Scientist: The target is the acyl-coenzyme A thioesterase THEM4 from Mycobacteriaceae, and the binder is a 79-residue minibinder.

Target: MTEASKTASASRGGFPDVRPVEDAPPELGRFVAALHRLQDLTVSTRPDPALWAAAAEHVESAGALLDGHQVSEVEAVAGRVLSLPGLGHPLLPPWTITSAGPDGVTMAGHFTQSHVGGNQAVHGGMIPLLYDWLCGMVVTCAEIRPTRTAYLHVDYRKITPIDEPLTAHGRVSELDGRKAFVTATMTAADGTVLTEANGLMVRLLPHQP

Starting design: MSEEEKIEARARALMREFRAYLDRLESGSSDETLEEAKASLKRFREAFRDVISRYKGSSEELEMLIAYYSYIQYLESKL

Here is the predicted structure of the unmutated complex.
């Protein structure tokens, strides 16, 4: 593999596409879980200023351990560890895929305190984040990858609670050339539809980034 | 073996086969023509599609199957 080949591959598509990471080191999974818990504690506690200062030093020290070990996007693993909830990405909620096929994709999970927008309700921006991820899985299972999201429309029918099991299901509702229209719903454990989404995913042409 | 056990065994075998295929591509030891590579990727894509649609095992393994399935489609897009 030549240096020119690596450079061309890294610049193509605007997507760093690499072979799946099969073995996540357990240390990565542990670290990501600790970050999620820290985010929940950050938004739900009120220690005195001295404790914030001490906590900040610990977080800065953790950052210092990682600093200097940066790799290119194509070599990075977080967000690509499919055996971990949320792909091992600290931004993504720790949801998993429970079924997949030509009739659609189902994911399950819950949101936590760090995802609250107010009154123990999930922040409205977290819902589209999950739906965009679901749409990507839906189009993969419909064999029309690679795509880009052209738009994502979300209808908020009812408040989405934190700390309760939720299910999301999406499918391709229409194919029109390179356009894949995806419909999806997020439901509570009792089957109540909480939100709905409609997305347009557009298949990339062979030379598009 | 139960039907579920057969699908799970097929899934693991399929992933092993595809990893070996990828290893040959990445090392430069594959002697496939462009048309042979397209045919290989199509066969893998169809096999992964079938296994995924019938898979009832762990979410972790299902997600790995989907990851390979997605990667095949990426490779096909480059050809």
């Amino acid at each position: 593999m030549t240096e020119a080949s690596k450079t061309a591959s890294a610049s193509r598509g605007g997507f760093p596409d690499v072979r799946p990471v099969e073995d996540a080191p357990p240390e990565l999974g542990r670290f990501v879980a600790a970050l999620h818990r820290l985010q929940d504690l950050t938004v739900s506690t009120r220690p005195d200023p001295a404790l914030w200062a001490a906590a900040a030093e610990h977080v800065e020290s953790a950052g210092a351990l990682l600093d200097g070990h940066q790799v290119s996007e194509v070599e990075a693993v977080a967000g690509r560890v499919l055996s971990l909830p949320g792909l091992g990405h600290p931004l993504l909620p720790p949801w998993t895929i429970t079924s997949a096929g030509p009739d659609g994709v189902t994911m399950a999970g819950h949101f936590t305190q760090s995802h609250v927008g107010g009154n123990q309700a999930v922040h409205g921006g977290m819902i589209p984040l999950l739906y965009d991820w679901l749409c990507g899985m839906v189009v993969t299972c419909a064999e029309i990858r690679p795509t880009r999201t052209a738009y994502l429309h979300v209808d908020y029918r009812k408040i989405t609670p934190i700390d309760e099991p939720l299910t999301a299901h999406g499918r391709v509702s229409e194919l029109d050339g390179r356009k894949a229209f995806v419909t999806a719903t997020m439901t509570a454990a009792d089957g109540t539809v909480l939100t709905e989404a409609n997305g347009l995913m557009v298949r990339l042409l062979p030379h598009q980034p | 073996m139960s039907e579920e056990e057969k699908i799970e065994a097929r899934a693991r075998a399929l992933m092993r086969e595809f990893r070996a295929y990828l290893d040959r591509l990445e090392s430069g030891s594959s002697d496939e023509t462009l048309e042979e590579a397209k045919a290989s990727l199509k066969r893998f894509r169809e096999a992964f599609r079938d296994v995924i649609s019938r898979y009832k095992g762990s979410s972790e393994e299902l997600e790995m199957l989907i990851a390979y399935y997605s990667y095949i489609q990426y490779l096909e897009s480059k050809l």

How does it sit?

Colleague: Every structure and binding effect here is a model's prediction, a plausible guess rather than a measurement. The binder's third helix runs along the target, touching the loop around P20, the strand around I97 and the stretch from T140 to P146. The first helix forms salt bridges with target R19 and E22, and the second with target E143.

Scientist: What happens with R19E and R45Q? Binder R19 pairs with target E22, and binder R45 with target E143.

Colleague: The design is predicted to bind far worse and has no reliable pose. Both swaps remove a positive charge facing a glutamate, and R19E probably adds repulsion.

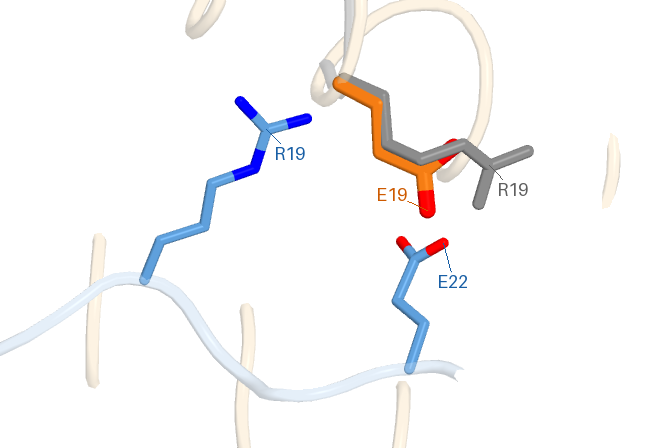
R19E near target R19 and E22, overlaid on the starting pose, with the old side chain gray, the new one orange and target residues blue. In every panel, a dashed line is a polar contact in that particular model; the text goes by what most predictions agree on, which may be fewer bonds.

Scientist: Suppose R19E comes with Q73H instead. Binder Q73 hydrogen-bonds to the backbone of target T140 and R145.

Colleague: That is strongly disfavored by the calculation, and the placement is again uncertain. Histidine may not reproduce glutamine's hydrogen bonds, though the charge reversal shared with the previous design could be enough.

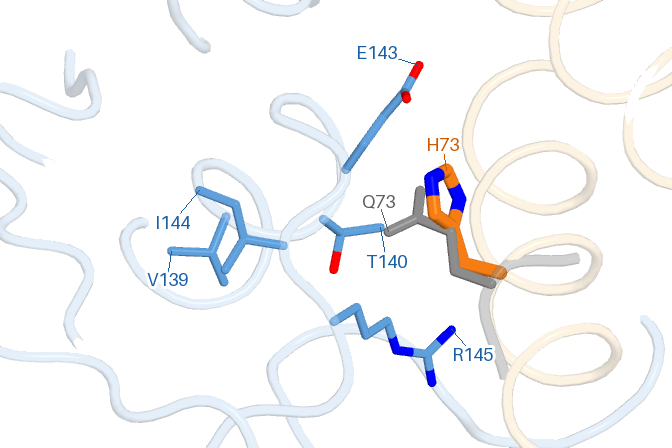
Q73H beside target T140, E143, I144 and R145.

Scientist: What about A67Y and S70G? Binder A67 rests against target P20 and L82, while S70 hydrogen-bonds to target R145.

Colleague: The pair is predicted to be beneficial and becomes the baseline, the design to beat. Y67 keeps alanine's contacts, extends to target L87 and M137, and hydrogen-bonds to W133. G70 only grazes target T140 and R145, and binder E60 loosens from target S83. The ring plausibly fills a hydrophobic recess, but the swaps' contributions aren't separated.

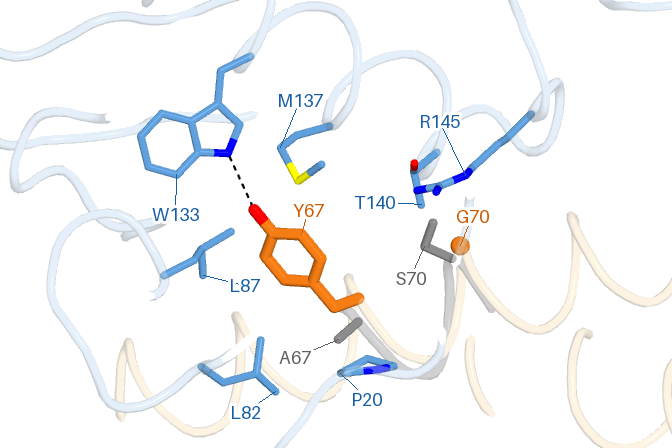
A67Y and S70G among target P20, L82, L87, W133, M137, T140 and R145.

Scientist: Next are S59W and S77M. Binder S59 sits lightly by target I97 and T98, and S77 touches target P146.

Colleague: These are predicted to be highly deleterious, leaving no trustworthy pose. Both replace a small polar residue with a larger hydrophobic one, so crowding is possible.

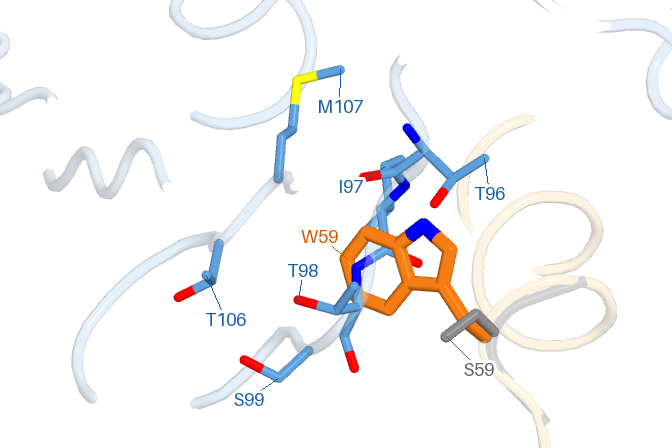
S59W near target I97, T98 and S99, overlaid on the baseline pose.

Scientist: And S53P with E60V? Binder S53 has no stable target contact, and E60 just brushes target S83.

Colleague: This design is predicted to bind better, so both swaps join the baseline. P53 meets target P102, V60 settles against target S83, and the backbone of binder G70 now hydrogen-bonds to target R145. Compact nonpolar side chains seem to suit these edges, though either swap could account for the gain.

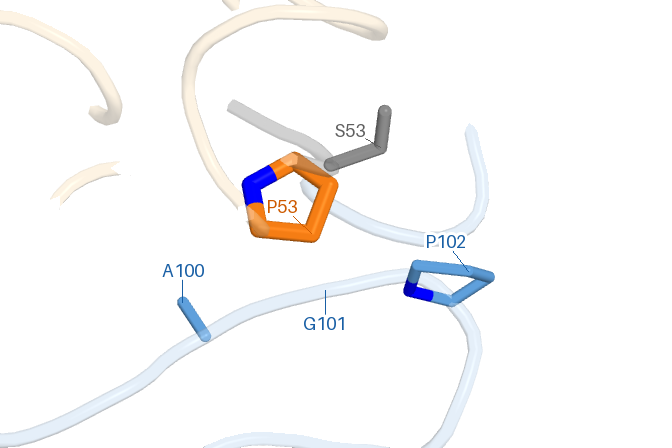
S53P beside target A100, G101 and P102.

Scientist: Take I66V and Y69R. Binder I66 touches target I97, A100 and C141. Y69 lies along target T140, C141 and E143, hydrogen-bonding to E143.

Colleague: The calculation disfavors them heavily. R69 makes a salt bridge with target E143 and a hydrogen bond to the C141 backbone, but V66 retains only C141. Binder S59 loses its hydrogen bond to the target I97 backbone, and Q73 loses those to I144 and R145. The new charge pair apparently cannot repay the lost packing and hydrogen bonds.

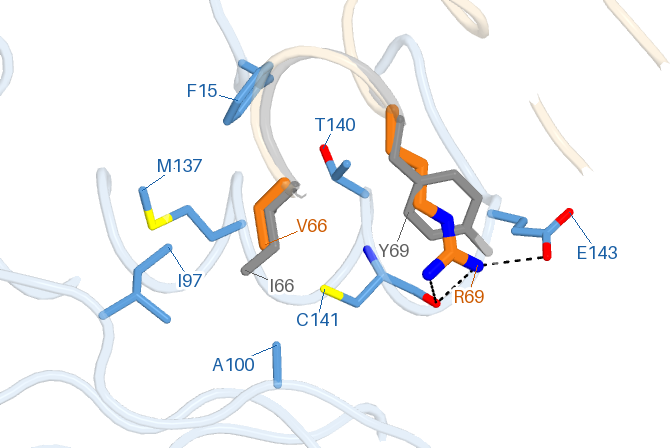
I66V and Y69R near target I97, A100, T140, C141 and E143.

Scientist: How do L22F and E63Y fare? Binder L22 leans on target R19. E63 touches target T96 and I97 and hydrogen-bonds to the I97 backbone.

Colleague: Predicted binding is much worse, with no dependable pose. Either ring might fit poorly, and tyrosine probably gives up glutamate's hold on the strand.

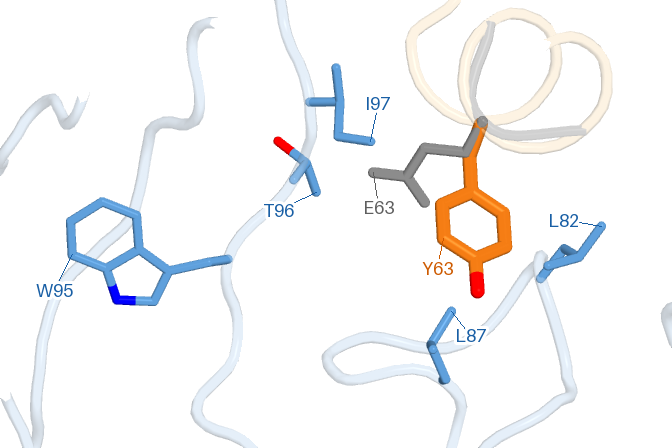
E63Y near target L82, T96 and I97, overlaid on the baseline pose.

Scientist: Consider I66E and Q73A. Binder I66 has its hydrophobic contacts around target I97, and Q73 bonds to the backbone of target T140, I144 and R145.

Colleague: The predicted effect is severely deleterious, and the binder has no clear placement. Glutamate would put a charge against a nonpolar patch, while alanine has no side-chain group for hydrogen bonding. Either could be responsible.

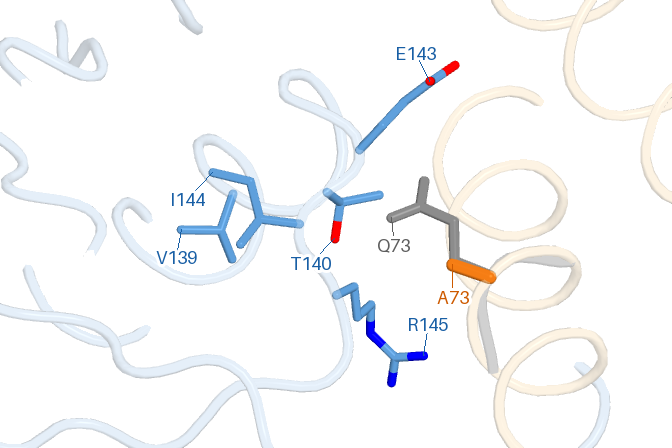
Q73A near target T140, I144 and R145, overlaid on the baseline pose.

Scientist: What of E63F with Y67A? Binder E63 holds the target strand at I97, and Y67 reaches target L87, M137 and W133.

Colleague: That design is predicted to bind worse. F63 touches target L87, I97 and M137, while A67 keeps only P20 and L82. Binder L25 and L75 also pick up contacts near the target's N-terminus. Phenylalanine takes over some of tyrosine's packing, but the hydrogen bonds to target I97 and W133 are gone, which may explain the decline.

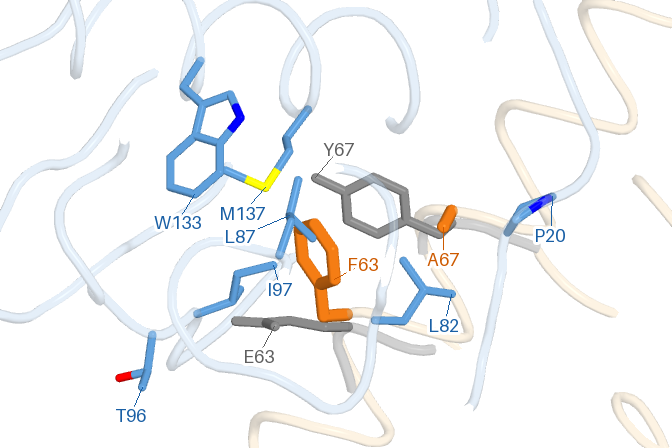
E63F and Y67A among target P20, L82, L87, I97, W133 and M137.

Scientist: Then Y67M and S77D? Binder Y67 fills the recess by target W133. S77 hydrogen-bonds to target R12 and touches P146.

Colleague: The combination is disfavored by the calculation. D77 forms a salt bridge with target R12 and still touches P146, but M67 contacts just P20 and L82, as alanine does. Hydrophobicity alone seems a poor substitute for tyrosine's reach and hydroxyl, though aspartate's own effect is unresolved.

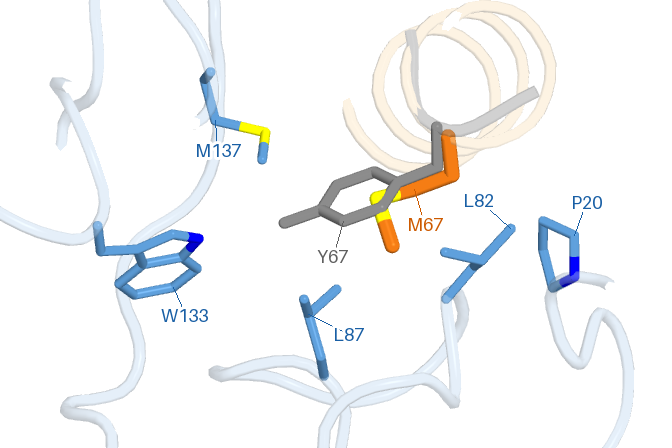
Y67M beside target P20, L82, L87, W133 and M137.

Scientist: Y67A and G70S restore the starting residues there. Y67 bonds to target W133, and the G70 backbone to target R145. What follows?

Colleague: The reversal is predicted to be deleterious. S70 hydrogen-bonds to target T140 and R145, and target F15 now touches binder I66, A67 and S70. However, A67 misses target L87, M137 and W133, and binder Q73 loses its bond to target I144. Every design that drops Y67 does worse, which points to the tyrosine, although a second swap always accompanies its loss.

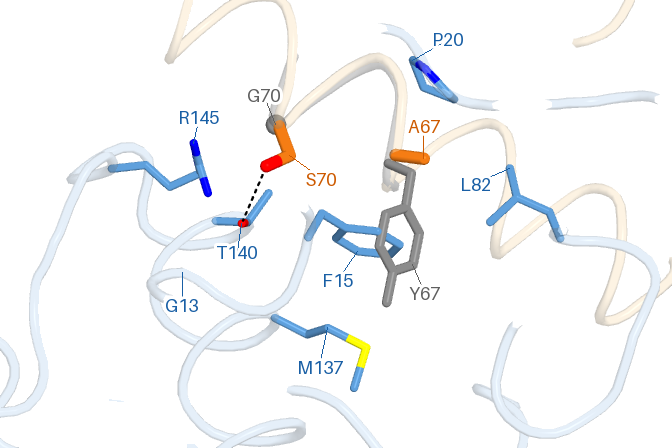
Y67A and G70S near target F15, P20, L82, M137, T140 and R145.

Scientist: How about R49Y and E63L? Binder R49 forms a salt bridge with target E143, and E63 bonds to the target I97 backbone.

Colleague: They are strongly disfavored by the calculation. The binder shifts, with L63 against target L82, I97, A100 and M137, and Y49 making no lasting contact. Binder M64 gains target P20 and Y67 gains T140, but R45 leaves target E143 and I52 leaves A100. Losing polar anchors probably lets the second helix slip, despite the added hydrophobic contact.

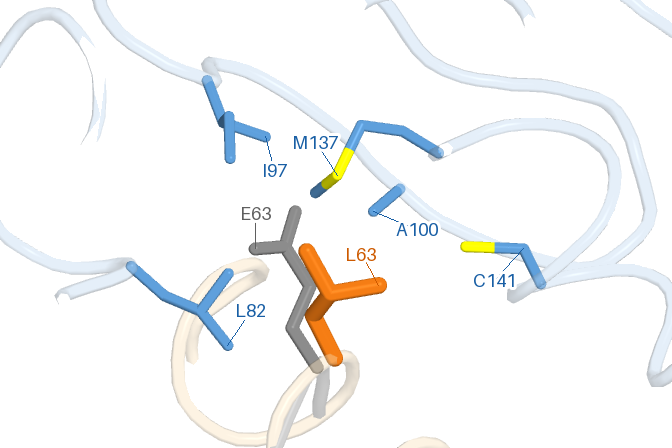
E63L among target L82, I97, A100 and M137, with the baseline binder overlaid on this design's pose.

Scientist: Now V60I and Y71R. Binder V60 touches target S83, and Y71 lies across target V18, R19 and P20.

Colleague: This one is predicted to bind far worse, and its pose is unresolved. V60I is chemically mild, so I suspect Y71R, which removes a flat packing surface and brings a positive charge near target R19.

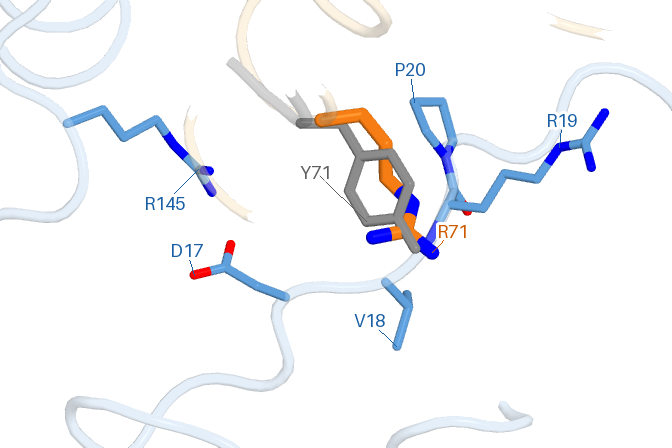
Y71R near target V18, R19 and P20, overlaid on the baseline pose.

Scientist: What do P53N and G70N do? Binder P53 contacts target P102, and the G70 backbone bonds to target R145.

Colleague: A large deleterious effect is predicted, without a credible pose. Asparagine may lose proline's nonpolar contact or crowd position 70, where glycine and serine both fit. No contacts are available to decide.

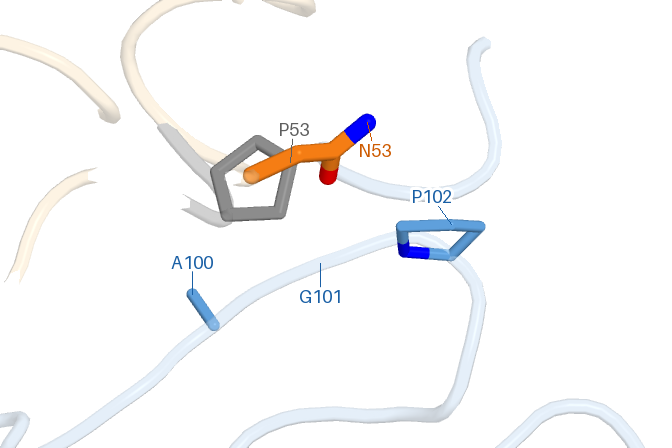
P53N near target A100, G101 and P102, overlaid on the baseline pose.

Scientist: And Y68R with K78Y? Binder Y68 sits against target P20 and hydrogen-bonds to target E22, while K78 has no consistent target contact.

Colleague: The calculation disfavors this pair sharply and gives no convincing placement. Arginine could in principle pair with target E22, but perhaps cannot replace the ring against P20. K78Y may contribute too.

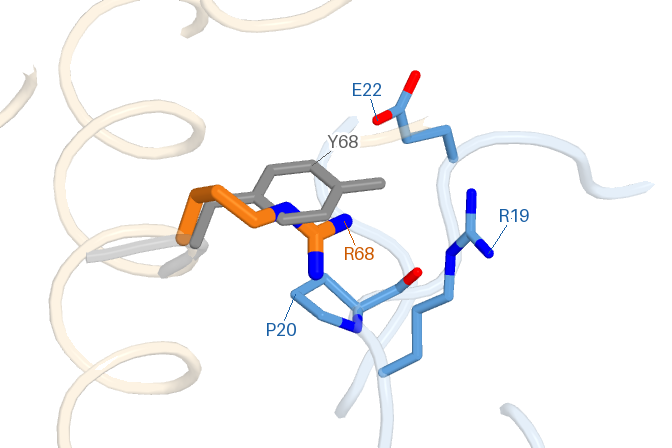
Y68R near target R19, P20 and E22, overlaid on the baseline pose.

Scientist: Which design comes out best overall?

Colleague: The one carrying S53P, E60V, A67Y and S70G. It is predicted to bind better than the start, with a confidently modelled interface.

Final design: MSEEEKIEARARALMREFRAYLDRLESGSSDETLEEAKASLKRFREAFRDVIPRYKGSSVELEMLIYYYGYIQYLESKL

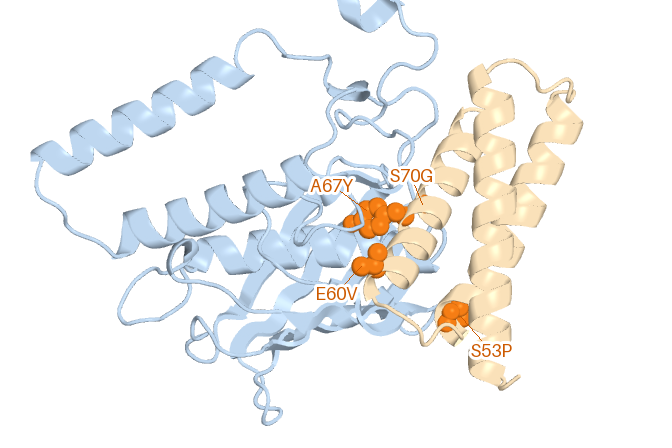
The final complex, with the target pale blue, the binder pale orange and side chains that differ from the start as orange spheres.

Scientist: So what does this target want from a binder?

Colleague: Because the swaps come in pairs, single-position preferences are inferences. The predictions favor a third helix with tyrosine at 67, reaching target L87, M137 and W133, and a small residue at 70. Around these they favor isoleucine at 66 and tyrosines at 68, 69 and 71 for packing, and compact nonpolar residues at 53 and 60.

They also favor keeping the polar anchors. Binder S59, E63 and Q73 hydrogen-bond to the target backbone, binder R19 pairs with target E22, binder R45 and R49 with target E143, and binder D23 and E26 with target R19.

They argue against reversing the charge at binder position 19, putting a charge at 66, enlarging the serines at 59 and 77 together, or trading E63 for a hydrophobic residue. New salt bridges do not rescue the predicted binding of designs that give up packing and hydrogen bonds elsewhere.